# Reading a nanobody interface with a DUF6711 family protein

The starting design is a nanobody that sets its three binding loops, CDR1 to CDR3, and part of its framework against a helix and neighbouring loops of a DUF6711 family protein from Enterocloster.

Target sequence: MQKDYRGYLVMFGSHQLPNSFLTRYASIPDQRIEKKAWRDNTEALQRVTSPNYKTTLNLEIRPLTQREKDLWNSIKADGILDETQRKYSVTYWNLDTCVYGTGEFYVPDTEYAVSHIYDNETGDMQYEAFTLEMIQY

Starting nanobody: QVQLQESGGGLVQAGGSLRLSCAASGSVFSDDIMGWYRQAPGKQREFVAISYLTHALYAGSVKGRFTISRDNAKNTVYLQMNSLEPEDTAVYYCNVHRDLRDYWGQGTQVTVSA

Modelled complex:
Amino acid sequence: MQKDYRGYLVMFGSHQLPNSFLTRYASIPDQRIEKKAWRDNTEALQRVTSPNYKTTLNLEIRPLTQREKDLWNSIKADGILDETQRKYSVTYWNLDTCVYGTGEFYVPDTEYAVSHIYDNETGDMQYEAFTLEMIQY
Amino acid sequence: QVQLQESGGGLVQAGGSLRLSCAASGSVFSDDIMGWYRQAPGKQREFVAISYLTHALYAGSVKGRFTISRDNAKNTVYLQMNSLEPEDTAVYYCNVHRDLRDYWGQGTQVTVSA
């Protein structure tokens, strides 16, 4: 039993993303960025790496109803730190260490698609699945 | 099956307050998406507030003025509306979304006079 797990994989700002929205949660946590590498004159591998580890998160979101899209929009908006940079405060379950991490993430523009329009007057729509690749600043 | 009944709407002067209630005819669960939506004449229905788990989420136009709360023991969700403005005039609808299904109330009219 993971005693540090709190029942969510991702939180924007102070609001949990429902796990039921995710068809996939994947990450490359704490990446060791290699600045250069070479073989010395004994053919031993030498590497210089950054001390600043960075995480990438990949989310796949299942198709959403209009009410679920309203919730998604509201949760994501709570995480905004800088609209121009698309910088978000994100708390995530680190799949390597099995504890939570927190960071500032670049969340690229998302393509949304509508699969069905239930009611033109209310704007009730069904949204297609979409993905997010979130890159730690 | 969930049946919803709103109450607490009415006429109020700008700057005033109202408290809307929505009683559900069955048990509500913390992971139900419960919320308030509103529709002004000639406009589409718009999001106002959502209660999900322990979270309360708001449209930007009402943040800081409106408060959603829920009492799961009473199967009731509330919307406290403070600092009301004429632009808040609308029919307010309660919604419960569960298992990809929507349950809506009949709506309650809120009118804010200048």
């Amino acid at each position: 039993m993971q005693k540090d797990y709190r029942g969510y994989l991702v939180m924007f700002g102070s609001h949990q993303l429902p796990n039921s929205f995710l068809t996939r949660y994947a990450s490359i946590p704490d990446q060791r960025i290699e600045k250069k590498a070479w073989r010395d004159n004994t053919e031993a591998l030498q590497r210089v790496t950054s001390p600043n580890y960075k995480t990438t998160l990949n989310l796949e979101i299942r198709p959403l109803t209009q009410r679920e899209k309203d919730l998604w929009n509201s949760i994501k908006a709570d995480g905004i730190l800088d609209e121009t940079q698309r910088k978000y405060s994100v708390t995530y379950w680190n799949l390597d260490t099995c504890v939570y991490g927190t960071g500032e993430f670049y969340v690229p523009d998302t393509e949304y698609a509508v699969s069905h329009i239930y009611d033109n007057e209310t704007g009730d729509m069904q949204y297609e699945a979409f993905t997010l690749e979130m890159i730690q600043y | 099956q969930v049946q919803l009944q709103e109450s607490g709407g009415g006429l109020v002067q700008a700057g005033g307050s109202l408290r809307l209630s929505c009683a559900a005819s069955g048990s509500v669960f913390s992971d139900d998406i419960m919320g308030w939506y509103r529709q002004a004449p000639g406009k589409q229905r718009e999001f106002v507030a959502i209660s999900y788990l322990t979270h309360a989420l708001y449209a930007g136009s009402v943040k800081g003025r409106f408060t959603i709360s829920r009492d799961n023991a009473k199967n009731t969700v509330y919307l406290q509306m403070n600092s009301l403005e004429p632009e808040d005039t609308a029919v307010y609808y309660c919604n419960v979304h569960r298992d990809l299904r929507d349950y809506w109330g009949q709506g309650t009219q809120v009118t804010v006079s200048a």

Residues are numbered sequentially along each chain, without an antibody numbering scheme. The structures are computed, and every outcome reflects a prediction rather than a measured affinity.

The target helix presents Arg67, Glu68, Asp70, Leu71 and Ser74. The nanobody's CDR2 covers Leu71 and reaches the target loop carrying His15, Gln16 and Pro18, while CDR3 lies over target Thr65 and Arg67. From the framework, Tyr37 hydrogen-bonds to target Asp70 and Trp104 rests against target Arg67.

Each round makes replacements in the parent sequence, the best nanobody so far, and is judged against it.

## Round 1: Ile50 to Asn

Ile50 in CDR2 packs against Asp70 and Leu71 of the target helix. What happens with Asn here?

The replacement is predicted to weaken binding greatly, and no reliable pose emerges. A polar amide is probably a poor partner for the hydrocarbon side chain of Leu71.

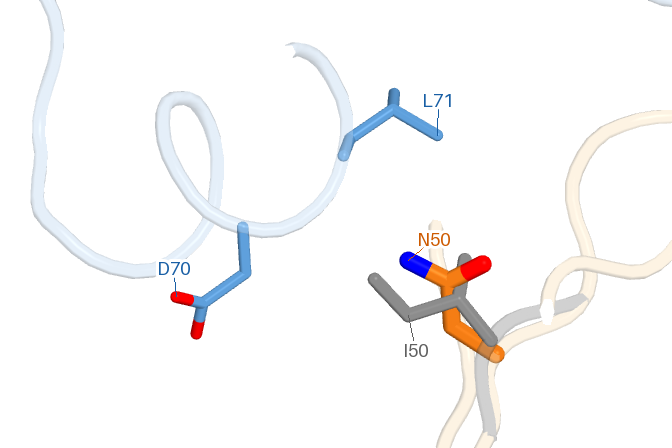
Ile50 to Asn overlaid on the parent pose, with the old side chain gray, the new one orange, and target Asp70 and Leu71 blue. Each close-up shows one of several predicted models, with close polar atoms joined by dashes; the text follows the consensus of the predictions, so the two can differ.

## Round 2: Asn95 to Arg

Asn95 in CDR3 lies against target Arg67. How does Arg fare in its place?

The predicted effect is strongly negative, with no dependable placement of the nanobody. A long, positive side chain would likely crowd and repel Arg67.

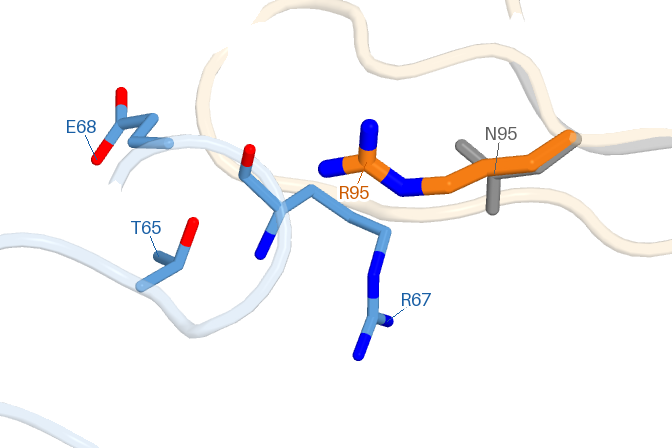
Asn95 to Arg overlaid on the parent pose, near target Thr65, Arg67 and Glu68.

## Round 3: Leu100 to Asn

Leu100 in CDR3 rests on Thr65 in a target loop. What does Asn do here?

It is predicted to weaken binding sharply, leaving the pose uncertain. Asn may offer too little nonpolar surface for Thr65 and too little reach for other partners.

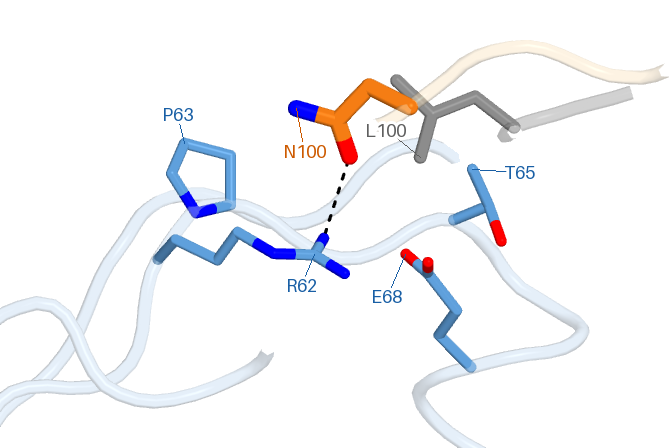
Leu100 to Asn, with target Arg62, Pro63, Thr65 and Glu68.

## Round 4: Leu53 to Gly

Leu53 in CDR2 touches target Gln16. What follows from removing its side chain?

The predicted effect is large and negative, and the complex cannot be modelled reliably. Gly gives up the packing and may also loosen the loop.

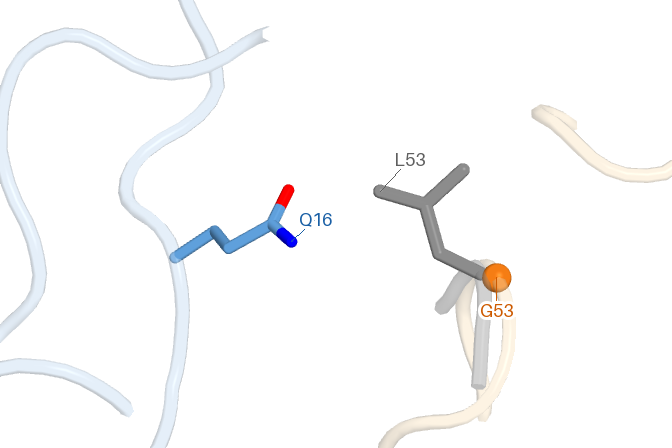
Leu53 to Gly overlaid on the parent pose, beside target Gln16.

## Round 5: His97 to Ser

His97 in CDR3 hydrogen-bonds to target Thr65 and packs against Thr65, Arg67 and Glu68. How does Ser compare?

This replacement is predicted to weaken binding. Ser97 keeps only the contact with Arg67, apparently being too short to span the junction of loop and helix.

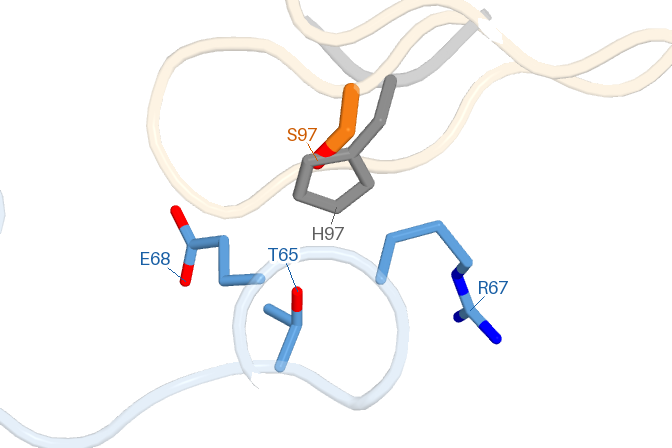
His97 to Ser, with target Thr65, Arg67 and Glu68.

## Round 6: Asp102 to Leu

Asp102 in CDR3 forms a salt bridge with target Arg67 but also sits near the like-charged target Asp124. What is the net effect of Leu?

The prediction is strongly negative, and no convincing pose remains. Losing the salt bridge seems to outweigh any relief from repulsion.

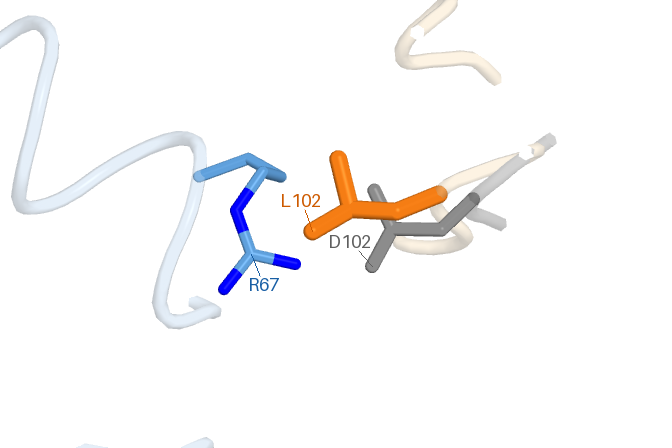
Asp102 to Leu overlaid on the parent pose, beside target Arg67.

## Round 7: Tyr52 to Leu

Tyr52 in CDR2 packs on target Pro18 and Leu71. How does Leu behave there?

Leu is predicted to weaken binding greatly, with no settled pose. The broad aromatic ring probably bridges the target's loop and helix in a way a smaller, branched side chain cannot.

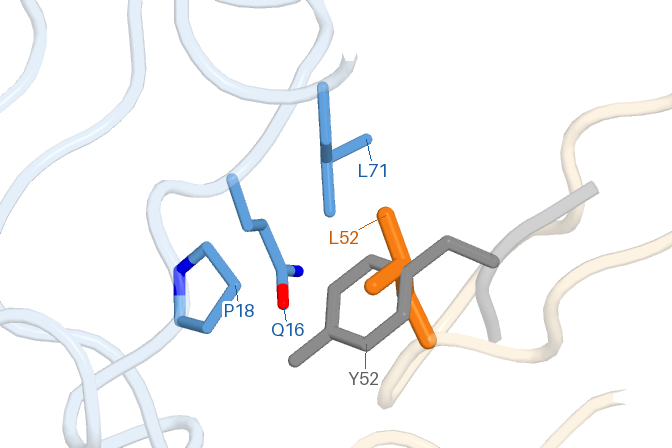
Tyr52 to Leu, with target Gln16, Pro18 and Leu71.

## Round 8: Ile50 to Thr

Ile50, against target Asp70 and Leu71, now becomes Thr, which is similarly branched. What is the result?

The predicted effect is again strongly negative, and the pose is unresolved. Together with Asn, this suggests that the site needs nonpolar bulk as well as shape.

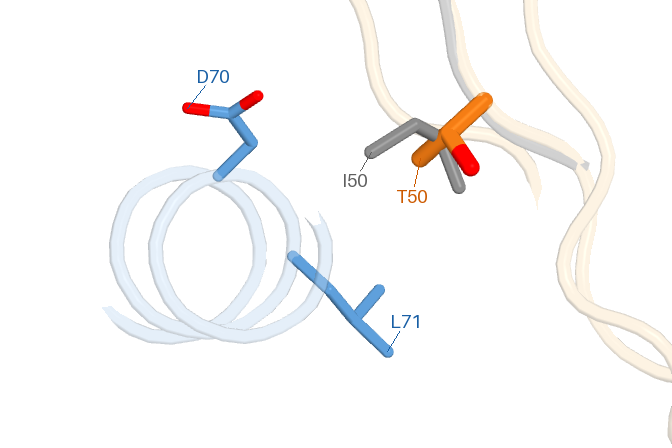
Ile50 to Thr overlaid on the parent pose, with target Asp70 and Leu71.

## Round 9: Tyr52 to Phe, Leu53 to Phe and Ala56 to Leu

In CDR2, Tyr52 contacts target Pro18 and Leu71, Leu53 contacts target Gln16, and Ala56 grazes target His15. How do these replacements fare together?

They are predicted to weaken binding severely, yielding no trustworthy pose. Added bulk or the missing hydroxyl could be responsible, but the effects cannot be separated.

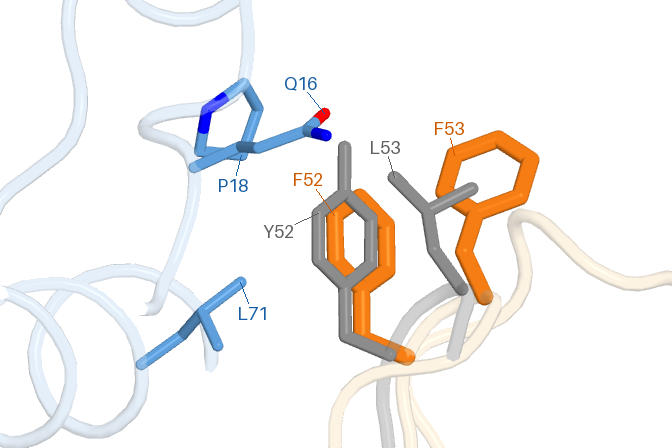
Tyr52 to Phe and Leu53 to Phe, with target Gln16, Pro18 and Leu71.

## Round 10: Phe29 to Ser, His55 to Ile and Leu100 to Ile

Phe29 in CDR1 has no lasting target contact. His55 in CDR2 packs on target His15 and hydrogen-bonds to the backbone of target Gln16, while Leu100 rests on target Thr65. What does this combination do?

Its predicted effect is strongly negative, without a reliable pose. An Ile side chain cannot make the hydrogen bond of His55, though either other replacement may contribute.

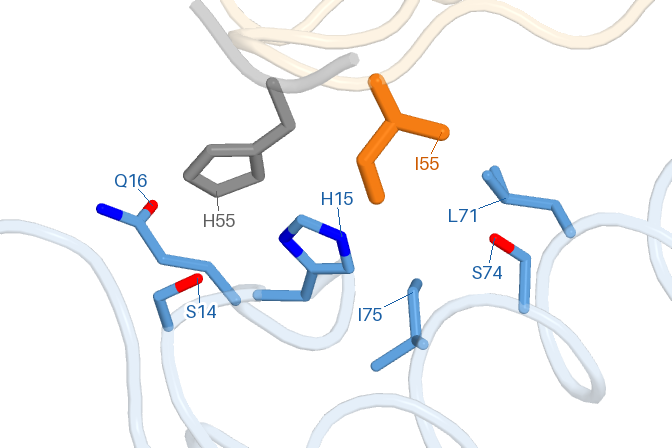
His55 to Ile, with target His15, Gln16 and Leu71.

## Round 11: His55 to Gln, Asn95 to Glu and Leu100 to Arg

His55 meets target His15 and the Gln16 backbone, Asn95 meets target Arg67, and Leu100 meets target Thr65. What happens when all three change?

The combination is predicted to strengthen binding and becomes the parent sequence. Gln55 keeps the old contacts and adds packing on Gln16, and Glu95 lies against Arg67. Arg100 still touches Thr65, and it adds a salt bridge to target Glu68 and a hydrogen bond to the backbone of target Pro63, despite approaching the like-charged target Arg62.

Elsewhere, the nanobody's Ala56 backbone and His97 gain hydrogen bonds to target His15 and Glu68 respectively, while its Ile33 loses touch with Glu68. Better charge matching is a plausible explanation, but no single replacement can take the credit.

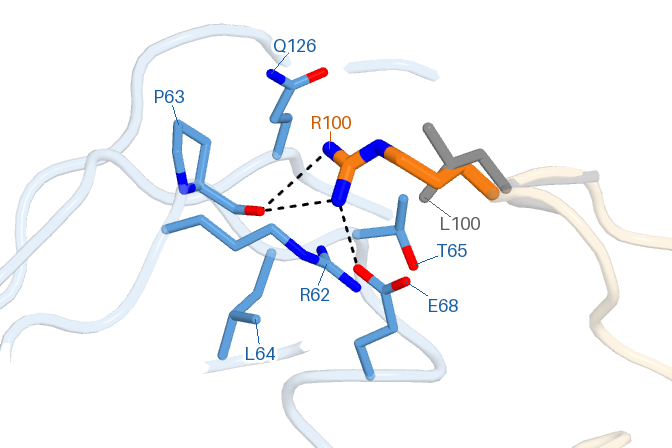
Leu100 to Arg, with target Arg62, Pro63, Thr65 and Glu68.

## Round 12: Leu57 to Gln

Leu57 in CDR2 now packs on target His15, Ser74 and Ile75. How does Gln compare?

The predicted effect is positive, and Gln57 joins the parent sequence, although it packs only on Ser74. The nanobody's Gln44 gains a hydrogen bond to the target Glu121 backbone and Arg100 settles against target Arg62, while His97 loses its hydrogen bond to target Thr65. Replacing Leu may let the nanobody seat itself differently.

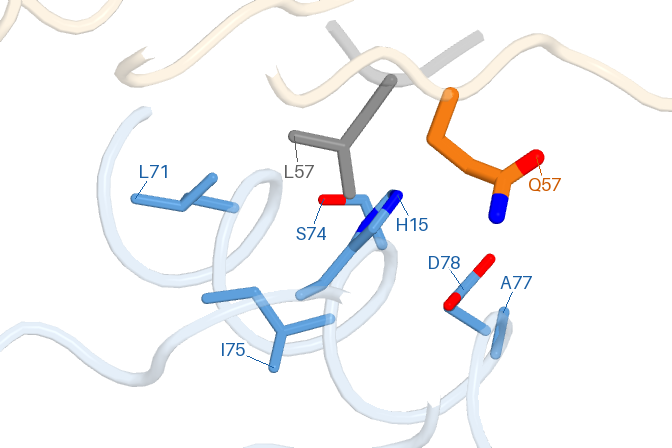
Leu57 to Gln, with target His15, Ser74 and Ile75.

## Round 13: Ile33 to Val, Leu53 to Ile and Arg100 to Ile

Ile33 in CDR1 touches target Leu71, and Leu53 touches target Gln16. Arg100 engages target Arg62, Pro63 and Glu68. What comes of these replacements?

Predicted binding is much weaker, and no firm pose is found. Losing the salt bridge and hydrogen bond of Arg100 is a likely cost, but the other changes may matter too.

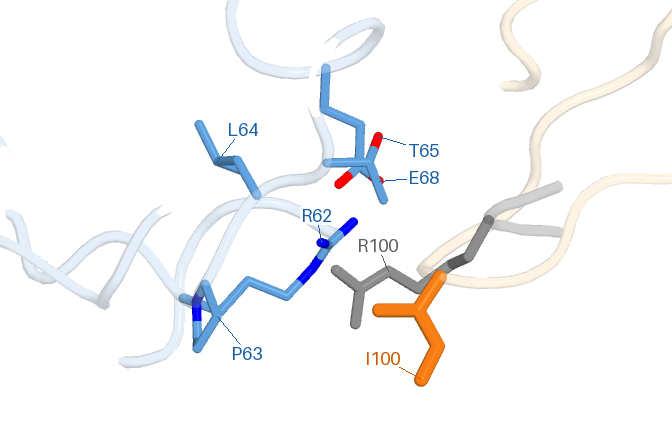
Arg100 to Ile, with target Arg62, Pro63, Thr65 and Glu68.

## Round 14: Ile50 to Asn

Ile50 still packs on target Asp70 and Leu71. How does Asn fare in the current parent sequence?

It is predicted to weaken binding, though this time a pose survives. Asn50 only skims target Asp70, Leu71 and Ser74, while Gln57 picks up target His15. The revised interface may cushion the loss of nonpolar packing.

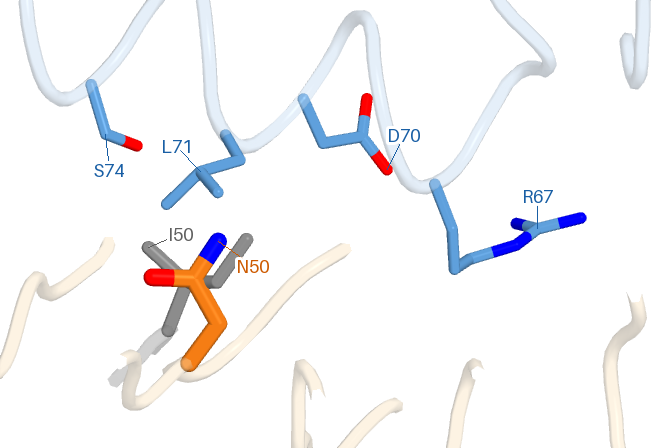
Ile50 to Asn, with target Asp70, Leu71 and Ser74.

## Round 15: Leu53 to Gly

Leu53 still lies against target Gln16. What does Gly do in this setting?

The predicted effect is strongly negative. Gly53 makes no lasting contact. Tyr52 gains target Ile75 and a hydrogen bond to the Gln16 backbone, and Gln57 gains target His15. However, framework Tyr37 loses its contact with target Arg67 and its hydrogen bond to Asp70, and Gln44 loses its bond to target Glu121. This suggests that Leu53 helps position the whole nanobody.

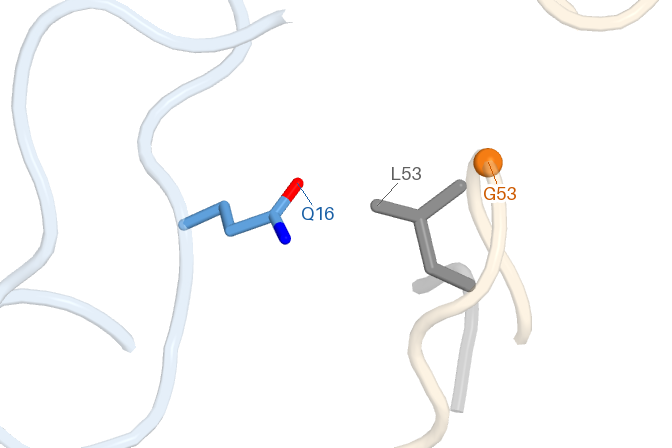
Leu53 to Gly, beside target Gln16.

## Round 16: Ala56 to Ser

Ala56 hydrogen-bonds through its backbone to target His15. What does an added hydroxyl do?

Predicted binding is essentially unchanged, so the parent sequence stays. Ser56 only brushes His15, and Gln55 stops packing on target Gln16. These shifts appear to matter little.

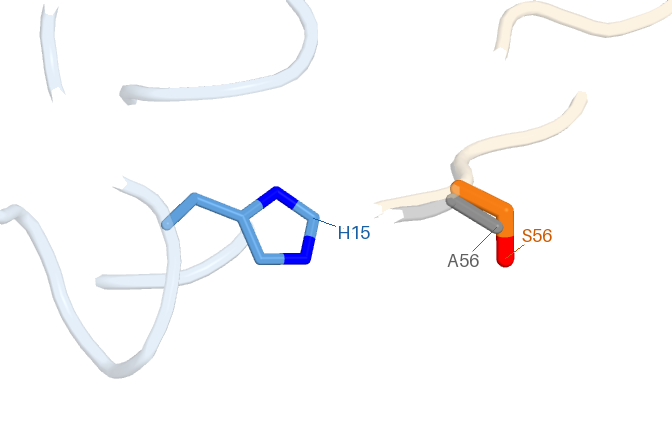
Ala56 to Ser, beside target His15.

## Round 17: Leu53 to Val

Leu53, against target Gln16, becomes Val, which is shorter but still nonpolar. What is the effect?

Val is predicted to weaken binding greatly. It hardly reaches Gln16, and the nanobody's Gln44 loses its bond to target Glu121. The length and shape of Leu seem to matter beyond its nonpolar character.

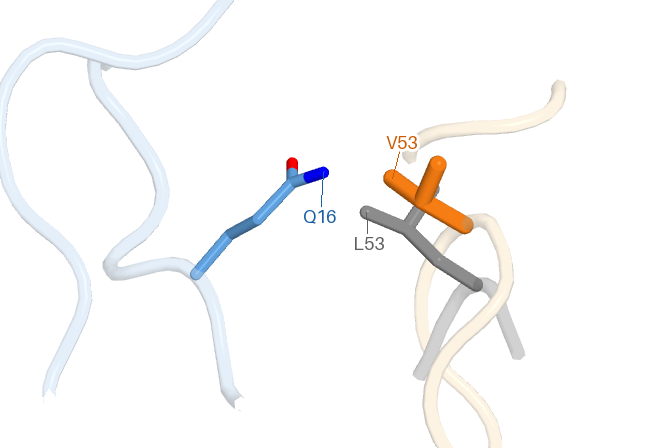
Leu53 to Val, beside target Gln16.

## Round 18: Gln57 to Gly

Gln57 packs on target Ser74. What follows from removing its side chain?

The replacement is predicted to strengthen binding and is kept. Gly57 only grazes Ser74, and the bond from Gln44 to target Glu121 disappears, so the contacts do not explain the gain. Extra room or backbone freedom may help.

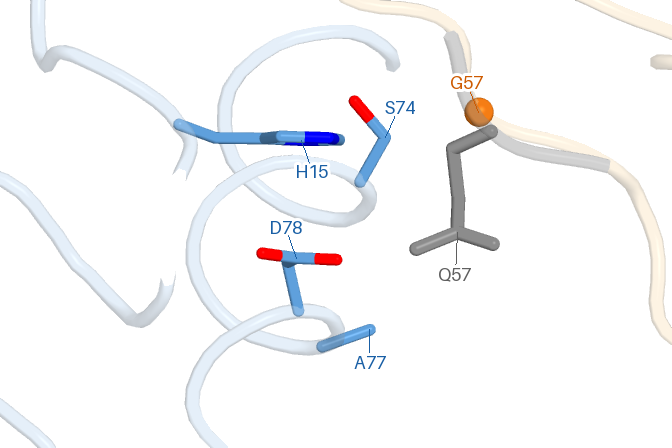
Gln57 to Gly, with target His15, Ser74, Ala77 and Asp78.

## The resulting design

The best design comes from round 18 and carries His55 to Gln, Leu57 to Gly, Asn95 to Glu and Leu100 to Arg. It is predicted to bind far more strongly than the start, with a confidently modelled interface.

Final nanobody: QVQLQESGGGLVQAGGSLRLSCAASGSVFSDDIMGWYRQAPGKQREFVAISYLTQAGYAGSVKGRFTISRDNAKNTVYLQMNSLEPEDTAVYYCEVHRDRRDYWGQGTQVTVSA

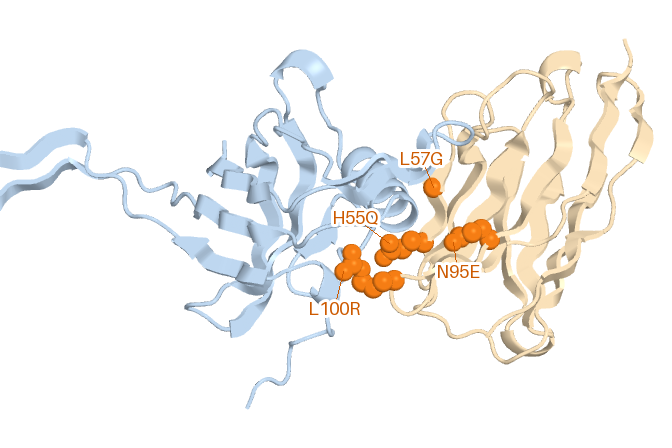
The whole final complex, with the target pale blue, the nanobody pale orange, and side chains that differ from the start as orange spheres.

## What this target wants from a binder

Around target Leu71, the predictions favor nonpolar packing, with Ile at binder position 50 and aromatic Tyr at 52. They also favor Leu at 53, although it is not among the final model's main contacts. Binder position 55 appears suited to a hydrogen-bond donor for the target Gln16 backbone, while 57 does best with no side chain.

Around target Arg67 and Glu68, the predictions favor complementary charge and sufficient reach: Asp102 for the salt bridge to Arg67, His97 to span Thr65 and Glu68, and Glu95 and Arg100, which are supported only as a group with Gln55. Framework Tyr37 and Trp104 also line this patch but are never varied.

The changes to avoid, by these predictions, are small polar residues at binder positions 50, 97 and 100, shorter side chains at 52 and 53, a positive charge at 95, and a nonpolar residue in place of the acid at 102.